A glutamate sits on a helix of the target, right beside a pair of leucines, putting a negative charge at the edge of a greasy patch. The target is a bacterial beta-hydroxyacyl-(acyl-carrier-protein) dehydratase of the FabA/FabZ family, and the binder was an antibody Fv.

Target sequence: MRPQPRPEAPVEGFFRFDPEAPLYREHFPGNPVVPGTLIIHAFLELLEPTGPWQPRRFRFLRFVPPGEYRYTVEPVEPGCVRCCLWRDGTAAVRGECVR

Starting antibody: VH: EVQLVQSGAEVKKPGASVKVSCKASGYTSTDYTMYWVRQAPGQGLEWIGEIRYRPIILNFNEKFKSRATLTVDTSTSTAYLELSSLRSEDTAVYYCARQDGLDYWGQGTLVTVSS VL: DIQMTQSPSSLSASVGDRVTITCKASQNLGSTVAWFQQKPGKAPKGLIRSATTLESGVPSRFSGSGSGTDFTLTISSLQPEDFATYYCQQHSIGRRTFGQGTKVEIK

The two are predicted to dock like this:
């Protein structure tokens, strides 16, 4: 029987996507949305010290306007973490990073 | 050469807030993490939280999460720690630190909280 | 949360001695451990990053080793200027934790 890693509480923090960034004024006037690639990049930057990590199965469940949003990262098995970005108490983005 | 220069010592009463600044000089990358550490008199180092720029990513020690605010002003290369609802046990030297090849630390800011 | 347990909490040694300080993590960290030196009244100074990488300008008598849960800082030949307190630090997903420190006194 192999040793099991101990379950851990999700690590949480915040991503802040500046509403005043020129990107949103130039490309998304009136209804700015944070690009999904920027959200994935934020997770990869967060994970970088223990990297490299590869994103997979990211689903974009709700649009994310510029602003500050809670993230969670939960180890699910060795070399795999579940990534979530929360908007108004529900998941807006969900995916995994693996190494 | 990167240098981190912090604001001067503060004396505060319980319940007040303090805002400590940390200005980076020399070459400053926008892809760095600035973290904050405090040290109570005669005690060890205690991590408060960190801010990474581009995108902004904020992480906190759970102990400080509800009272600490981390911000950065990129136009002046200055990071800020604000700690609210101060108590006497918040008396400490507060450091900013950056890890980017070399570790860089500010000189420290003494915050004294007394009645 | 990850806990870092340093040992010993203090030690005394003579100039020229080999000094070993250990740090034990409550979880497997791979190699995301750094070591810091702090002299009285001064800010900490980085010595080692990523468990084994010597920071620029740090004397070669300092070395780091270990991976997983057990990490070691070694001073191969203690010098008078090495009187200080030493801290390990882990940096994992969105969190940093310091060990409680090891005070090194020179006899």
């Amino acid at each position: 029987m192999r040793p099991q890693p101990r379950p851990e509480a999700p690590v949480e923090g915040f991503f802040r996507f500046d509403p005043e960034a020129p990107l949103y004024r130039e490309h998304f006037p009136g209804n700015p949305v944070v690009p999904g690639t920027l959200i994935i990049h934020a997770f990869l930057e967060l994970l970088e010290p223990t990297g490299p990590w590869q994103p997979r199965r990211f689903r974009f469940l709700r649009f994310v306007p510029p602003g500050e949003y809670r993230y969670t990262v939960e180890p699910v098995e060795p070399g795999c973490v579940r990534c979530c970005l929360w908007r108004d108490g529900t998941a807006a983005v969900r995916g995994e990073c693996v190494r | 050469e990167v240098q981190l220069v912090q604001s001067g010592a503060e004396v505060k009463k319980p319940g007040a807030s303090v805002k400590v600044s940390c200005k980076a000089s020399g070459y400053t990358s926008t892809d760095y993490t600035m973290y904050w550490v405090r040290q109570a008199p005669g005690q060890g180092l205690e991590w408060i939280g960190e801010i990474r720029y581009r995108p902004i990513i904020l992480n906190f020690n759970e102990k400080f999460k509800s009272r600490a605010t981390l911000t950065v002003d990129t136009s002046t290369s200055t990071a800020y720690l604000e700690l609210s609802s101060l108590r006497s046990e918040d008396t400490a030297v507060y450091y900013c630190a950056r890890q980017d090849g070399l570790d860089y630390w500010g000189q420290g800011t003494l915050v004294t909280v007394s009645s | 949360d990850i806990q870092m347990t340093q040992s010993p909490s203090s030690l005394s040694a003579s100039v020229g001695d080999r000094v070993t300080i250990t740090c034990k993590a409550s979880q497997n960290l791979g190699s995301t451990v750094a070591w810091f030196q702090q002299k009285p009244g001064k800010a900490p100074k980085g010595l080692i990053r990523s468990a084994t990488t010597l920071e620029s300008g740090v004397p070669s008598r300092f070395s780091g080793s270990g991976s997983g849960t057990d990490f070691t800082l070694t001073i191969s030949s203690l010098q008078p200027e090495d009187f200080a307190t030493y801290y390990c630090q882990q940096h994992s997903i969105g969190r940093r934790t310091f060990g409680q420190g090891t005070k090194v006194e020179i006899k």

All structures and binding changes here were computed, not measured. Residues are numbered sequentially along each chain, rather than by an antibody scheme.

At the start, the heavy chain's CDR-H2 loop lay along the target strand from Phe14 to Phe17 and against the helix carrying that glutamate, Glu45. The light chain's CDR-L3 reached the target's Leu46, Leu47 and Pro49. Each step changed the best design so far, called the parent.

## Step 1: Heavy-chain 29 and 52

The changes were heavy-chain Ser29Phe and Arg52Lys. Ser29 had no steady target contact, while Arg52 packed against the target's Glu45 and formed a salt bridge with it.

The predicted interface was better than the starting one, and both changes were kept. Lys52 still lay against Glu45 but without the salt bridge, and Phe29 stayed clear of the target. The contacts don't explain the gain.

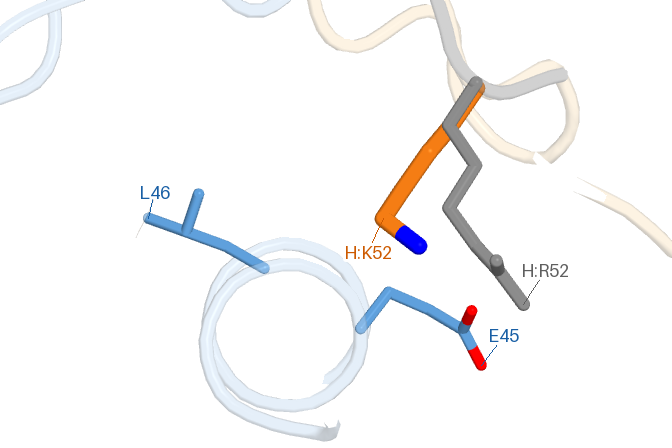
Heavy-chain Arg52Lys near target Glu45 and Leu46, with the old side chain gray, the new one orange and target residues blue. Only one of the repeated predictions is pictured each time, with dashes for its possible hydrogen bonds; only those that persist from model to model count as bonds in the text.

## Step 2: Changes in three loops

Heavy-chain Gly101Asp came with light-chain Leu29Val and His91Tyr. Only His91 had a steady contact, against the target's Pro49.

The prediction was a gain of affinity, and all three were carried forward. Tyr91 kept the Pro49 contact and light-chain Thr32 joined it, although light-chain Ile93 lost target Leu46. Asp101 and Val29 made no steady contact. Aromatic rings stack well on proline, so tyrosine is a plausible contributor, but it was not tested alone.

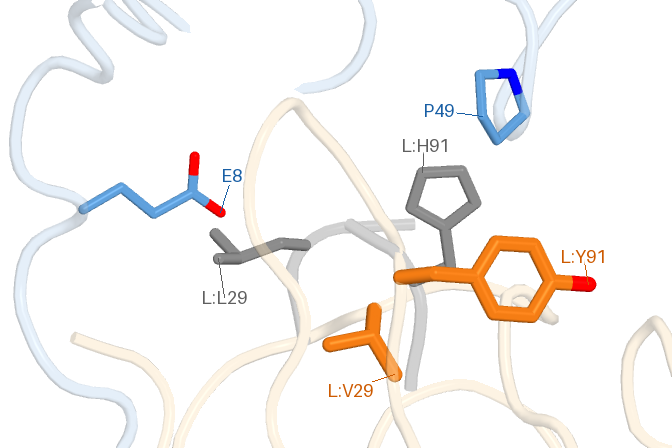
Light-chain His91Tyr and Leu29Val with target Glu8 and Pro49.

## Step 3: Two arginines

This step paired heavy-chain Arg54Asn with light-chain Arg95Phe. Arg54 made a backbone hydrogen bond to target His41, and Arg95 hydrogen-bonded to the backbone of target Glu12.

Modelled recognition was far poorer than in the parent. Both bonds vanished: Asn54 only grazed target Glu45, and Phe95 grazed Val11 and Glu12. A phenyl ring cannot donate a hydrogen bond, and removing two positive charges near glutamates may have added to the cost.

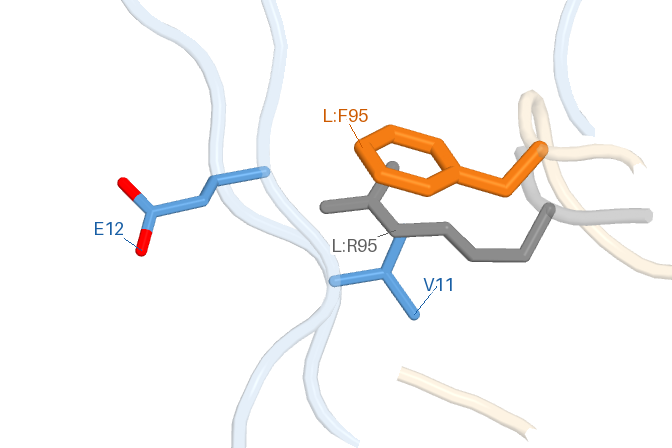
Light-chain Arg95Phe beside target Val11 and Glu12.

## Step 4: Light-chain 91 and 92

Next came light-chain Tyr91Asp and Ser92Ala. Tyr91 rested on target Pro49, while Ser92 just brushed Pro49 and Thr50.

The variant was predicted to underperform the parent by a wide margin. Asp91 hardly reached Pro49, Ala92 skimmed Thr50, and light-chain Arg95 lost its bond to target Glu12. A short, charged side chain is probably a poor substitute for a ring against proline.

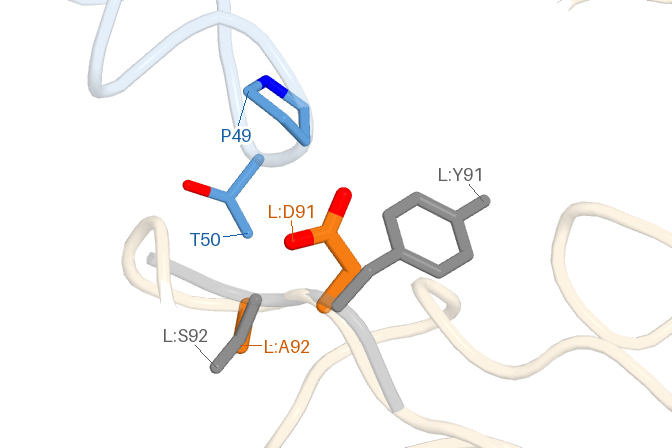
Light-chain Tyr91Asp and Ser92Ala with target Pro49 and Thr50.

## Step 5: Light-chain 55 and 91

Light-chain Glu55Leu changed a residue with no steady contact, and light-chain Tyr91His changed the ring lying on target Pro49.

Together they greatly weakened the computed interaction. His91 still packed against Pro49 and Leu55 stayed off the target, while heavy-chain Ile57 lost contact with target Glu45. The smaller, more polar ring may suit proline less well, though the contacts hardly account for so large a drop.

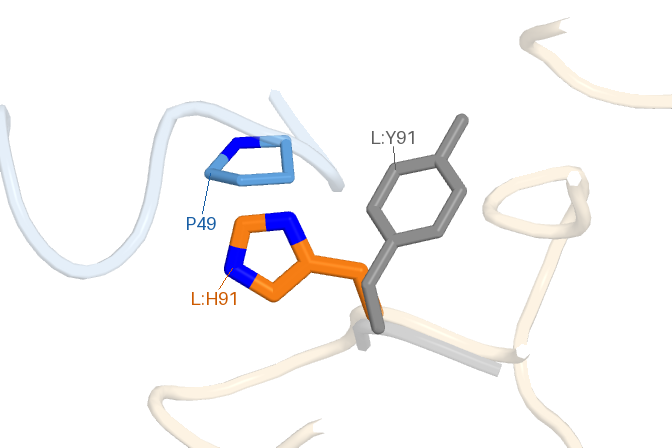
Light-chain Tyr91His at target Pro49.

## Step 6: Along the strand

The changes were heavy-chain Ile57Leu and Leu58Ser, plus light-chain Gly94Asn. Ile57 packed against target Phe15, Ala42, Glu45 and Leu46. Leu58 lay on Phe14 and paired with its backbone, while Gly94 grazed Val11, Leu46 and Tyr71.

This antibody was expected to bind much less avidly. The pose shifted, Leu57 retained only Phe15 and Ala42, and Ser58 lost the backbone bond. Asn94 hydrogen-bonded to target Tyr71 and the Glu12 backbone, but light-chain Arg95 lost its own bond to Glu12. The new polar contacts apparently could not replace the packing and strand pairing.

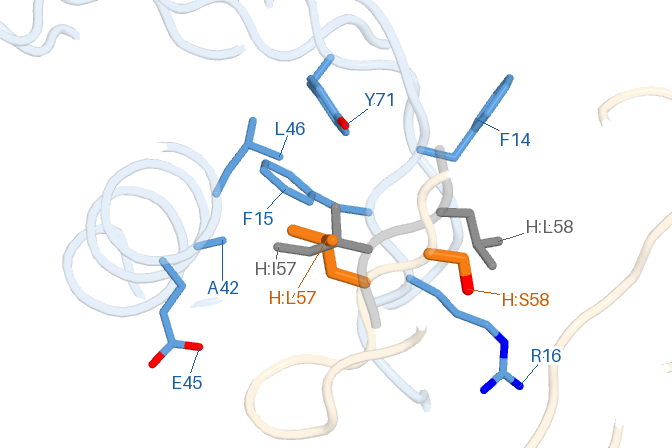
Heavy-chain Ile57Leu and Leu58Ser among target Phe14, Phe15, Arg16, Ala42, Glu45, Leu46 and Tyr71.

## Step 7: CDR-H2 and CDR-L1

Heavy-chain Ile56Ala and Asn59Asp joined light-chain Gln27Arg. Ile56 packed against target Arg16 and paired with its backbone, Asn59 hydrogen-bonded to Tyr71, and Gln27 touched Glu8.

The predicted interface was far worse than the parent's. No reliable binding arrangement emerged, so the new contacts are unknown. Alanine is less suited to strands than isoleucine, and aspartate adds charge to an already acidic site, but neither can be singled out.

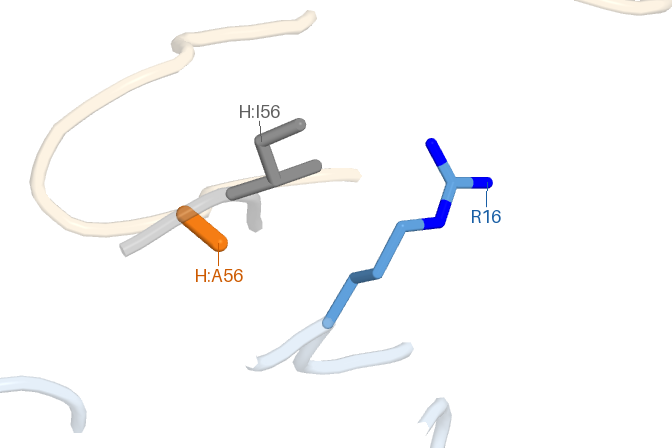
Heavy-chain Ile56Ala beside target Arg16, with the variant overlaid on the parent's pose.

## Step 8: Facing Phe14 and Pro49

This step combined heavy-chain Leu58Met with light-chain Thr32Asn and Tyr91Asp. Leu58 held target Phe14 by backbone and side chain, Thr32 packed against Pro49 and Thr50, and Tyr91 against Pro49.

The computed outcome was a large loss of affinity. Met58 preserved both interactions with Phe14, but Asn32 and Asp91 barely reached the target loop. Heavy-chain Arg54 also lost target His41, and light-chain Ile93 lost Leu47. That points toward the light-chain changes, in line with step 4.

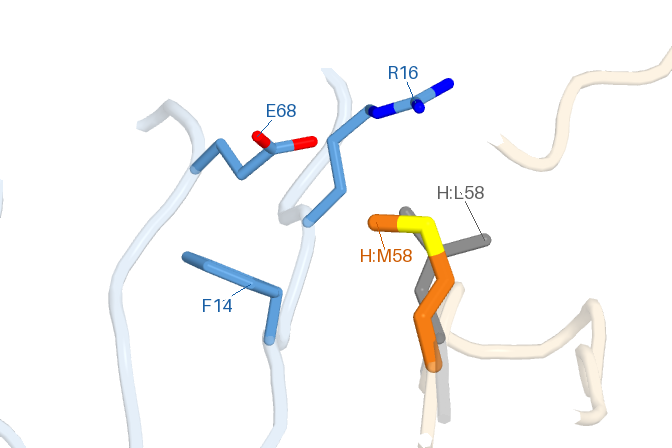
Heavy-chain Leu58Met with target Phe14, Arg16 and Glu68.

## Step 9: Heavy-chain 52 and 54

Here the heavy chain received Lys52Arg and Arg54Pro. Lys52 only brushed target Glu45 and Leu46 in this parent, and Arg54 made its backbone bond to His41.

Predicted recognition fell far below the parent's. Arg52 restored the salt bridge with Glu45, but Pro54 had no steady contact. Proline restricts the backbone and lacks an amide hydrogen, so it may have disturbed the loop more than a salt bridge could repay.

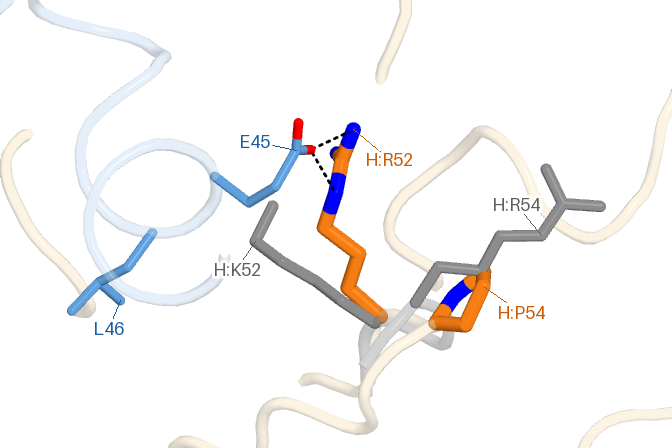
Heavy-chain Lys52Arg and Arg54Pro near target Glu45 and Leu46.

## Step 10: Light-chain 30

The only change was light-chain Gly30Leu, at a position with no steady target contact.

The variant outperformed the parent in the prediction and replaced it. Leu30 packed against target Thr50, a contact that light-chain Thr32 gave up. Here the credit belongs to one change, probably because leucine supplied nonpolar surface where glycine had no side chain to offer.

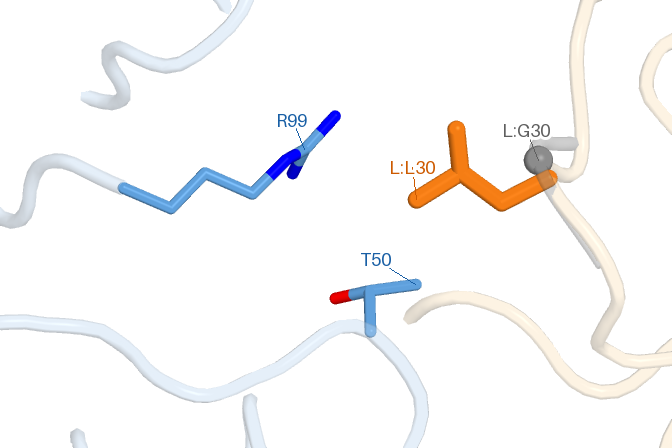
Light-chain Gly30Leu with target Thr50 and Arg99.

## Step 11: Three more loop positions

Heavy-chain Leu102Thr came with light-chain Ser31Asn and Tyr91His. Of the old residues, only Tyr91 had a steady contact, with target Pro49.

The set weakened the modelled interaction. His91 now barely met Pro49, and the other two positions remained off the target. This again suggested a preference for tyrosine at 91, without isolating it.

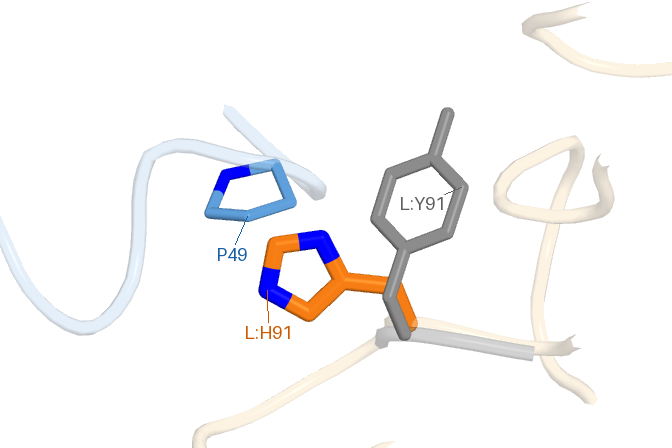
Light-chain Tyr91His beside target Pro49.

## Step 12: Facing Arg16 and Thr50

The changes were heavy-chain Ile56Ser and light-chain Leu30Ala and Ser92Gln. Ile56 paired with and packed against target Arg16, Leu30 lay on Thr50, and Ser92 brushed Pro49 and Thr50.

Much less avid binding was predicted. Ser56 kept its Arg16 contacts and added a hydrogen bond, Gln92 reached Thr50, and heavy-chain Lys52 formed a salt bridge with target Glu45. However, Ala30 lost Thr50, while heavy-chain Pro55 and Ile57 lost target Phe17 and Ala42, respectively. The lost nonpolar packing seems to have outweighed the additions.

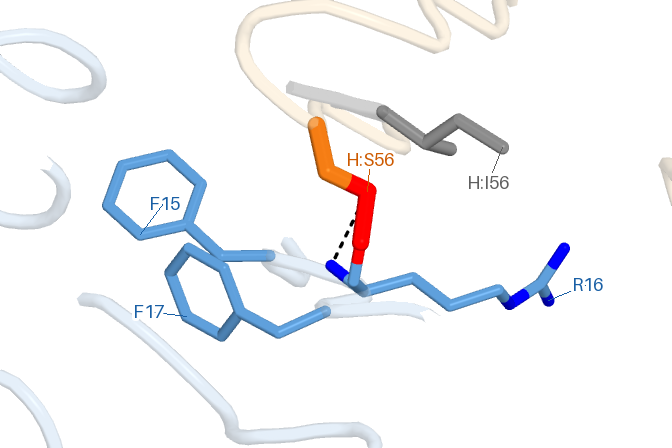
Heavy-chain Ile56Ser with target Phe15, Arg16 and Phe17.

## Step 13: Two acidic residues

Heavy-chain Asp103His and light-chain Glu55Leu replaced residues without steady target contacts.

The predicted interface was about equal to the parent's, and the parent stayed. Neither new residue engaged the target, and only a few light-chain contacts shifted elsewhere. The apparent tolerance of Leu55 makes Tyr91His the likelier cause of the drop in step 5.

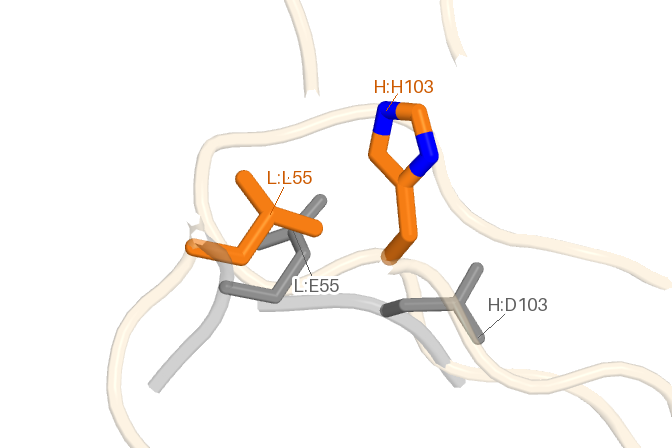
Heavy-chain Asp103His and light-chain Glu55Leu, with no target residue close enough to draw.

## Step 14: Light-chain 30, 92 and 94

The light chain received Leu30Phe, Ser92Arg and Gly94Met. Leu30 packed against target Thr50. Ser92 grazed Pro49 and Thr50, and Gly94 grazed Val11, Leu46 and Tyr71.

A large loss of affinity was predicted. Arg92 formed a salt bridge with target Glu8 and Met94 packed against Leu46, but Phe30 left Thr50 and light-chain Gln27 lost Glu8. Three larger side chains may have crowded these loops, and glycine's backbone freedom may matter at 94.

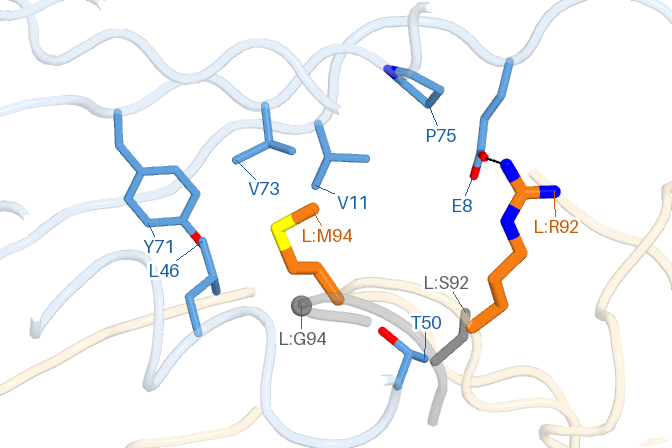
Light-chain Gly94Met and Ser92Arg among target Glu8, Val11, Leu46, Thr50, Tyr71, Val73 and Pro75.

## Step 15: Heavy-chain 55, 57 and 59

This step made heavy-chain Pro55Glu, Ile57Tyr and Asn59Asp. Pro55 packed against target Phe17 and Ala42, Ile57 against Phe15, Ala42 and Leu46, and Asn59 hydrogen-bonded to Tyr71.

Computed recognition was far poorer, and the antibody found no dependable placement on the target. Putting a charge and a bulky ring against the nonpolar patch could explain that. So could Asn59Asp, which was also present when step 7 failed to settle.

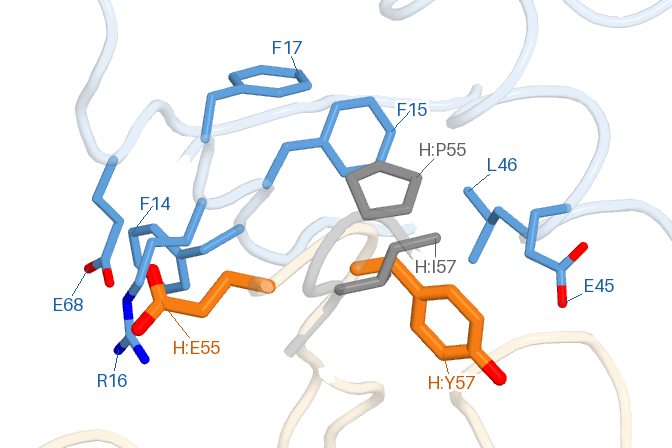
Heavy-chain Ile57Tyr and Pro55Glu, overlaid on the parent's pose, near target Phe14 to Phe17, Glu45, Leu46 and Glu68.

## Step 16: Heavy-chain 34 and light-chain 55

Heavy-chain Met34Ile was paired with light-chain Glu55Leu. Neither old residue had a steady target contact.

The pair was predicted to underperform the parent. Both positions stayed off the target, and light-chain Ile93 gained contact with target Val11, so the contacts offer no explanation. Given step 13, an indirect effect of Ile34 on loop support is one possibility.

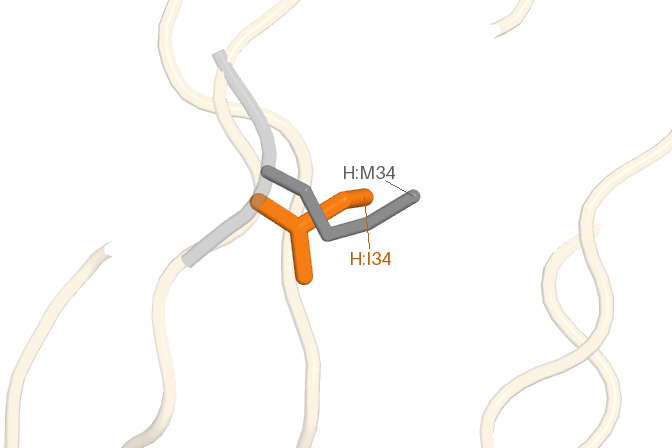
Heavy-chain Met34Ile, with no target residue close enough to draw.

## Step 17: Heavy-chain 52

Heavy-chain Lys52Tyr stood alone, replacing a side chain that lightly touched target Glu45 and Leu46.

It greatly weakened the predicted interaction. Tyr52 packed against Glu45 and light-chain Ile93 picked up target Val11, but heavy-chain Ile57 lost Leu46. The rigid ring probably disturbed that packing, and it also removed a positive charge beside the glutamate.

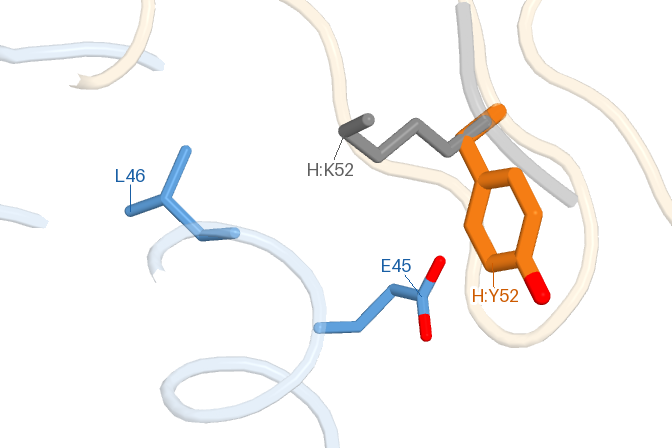
Heavy-chain Lys52Tyr beside target Glu45 and Leu46.

## What this target wants

The best design came from step 10, with a confidently modelled interface and far better predicted binding than the start. It carried heavy-chain Ser29Phe, Arg52Lys and Gly101Asp, and light-chain Leu29Val, Gly30Leu and His91Tyr.

Final antibody: VH: EVQLVQSGAEVKKPGASVKVSCKASGYTFTDYTMYWVRQAPGQGLEWIGEIKYRPIILNFNEKFKSRATLTVDTSTSTAYLELSSLRSEDTAVYYCARQDDLDYWGQGTLVTVSS VL: DIQMTQSPSSLSASVGDRVTITCKASQNVLSTVAWFQQKPGKAPKGLIRSATTLESGVPSRFSGSGSGTDFTLTISSLQPEDFATYYCQQYSIGRRTFGQGTKVEIK

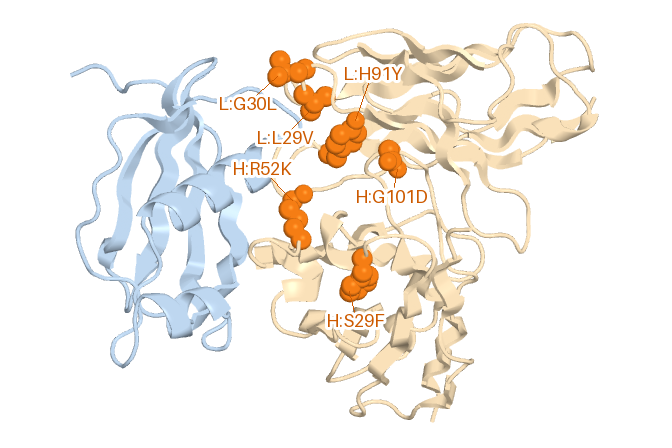
The whole final complex, with the target pale blue, the antibody pale orange and side chains that differ from the start as orange spheres.

On the heavy chain, the predictions favored an intact CDR-H2. Ile56 and Leu58 paired with the target backbone at Arg16 and Phe14, while compact, nonpolar Pro55 and Ile57 covered Phe15, Phe17, Ala42 and Leu46. Around them, Arg54 bonded to target His41, neutral Asn59 to Tyr71, and Lys65 formed a salt bridge with Glu12. Beside target Glu45, a flexible, positive lysine at 52 was preferred to tyrosine, though a salt bridge was not required.

On the light chain, they favored tyrosine at 91 and threonine at 32 against target Pro49, leucine at 30 against Thr50, nonpolar Ile93 on Leu47, and Arg95 as a donor to the Glu12 backbone.

Most changes came in groups, so the warnings are tentative. The predictions disfavored aspartate at heavy-chain 59 or light-chain 91, small or charged replacements in heavy-chain 54 to 58, and extra bulk at light-chain 92 and 94. New hydrogen bonds and salt bridges did not make up for lost nonpolar packing.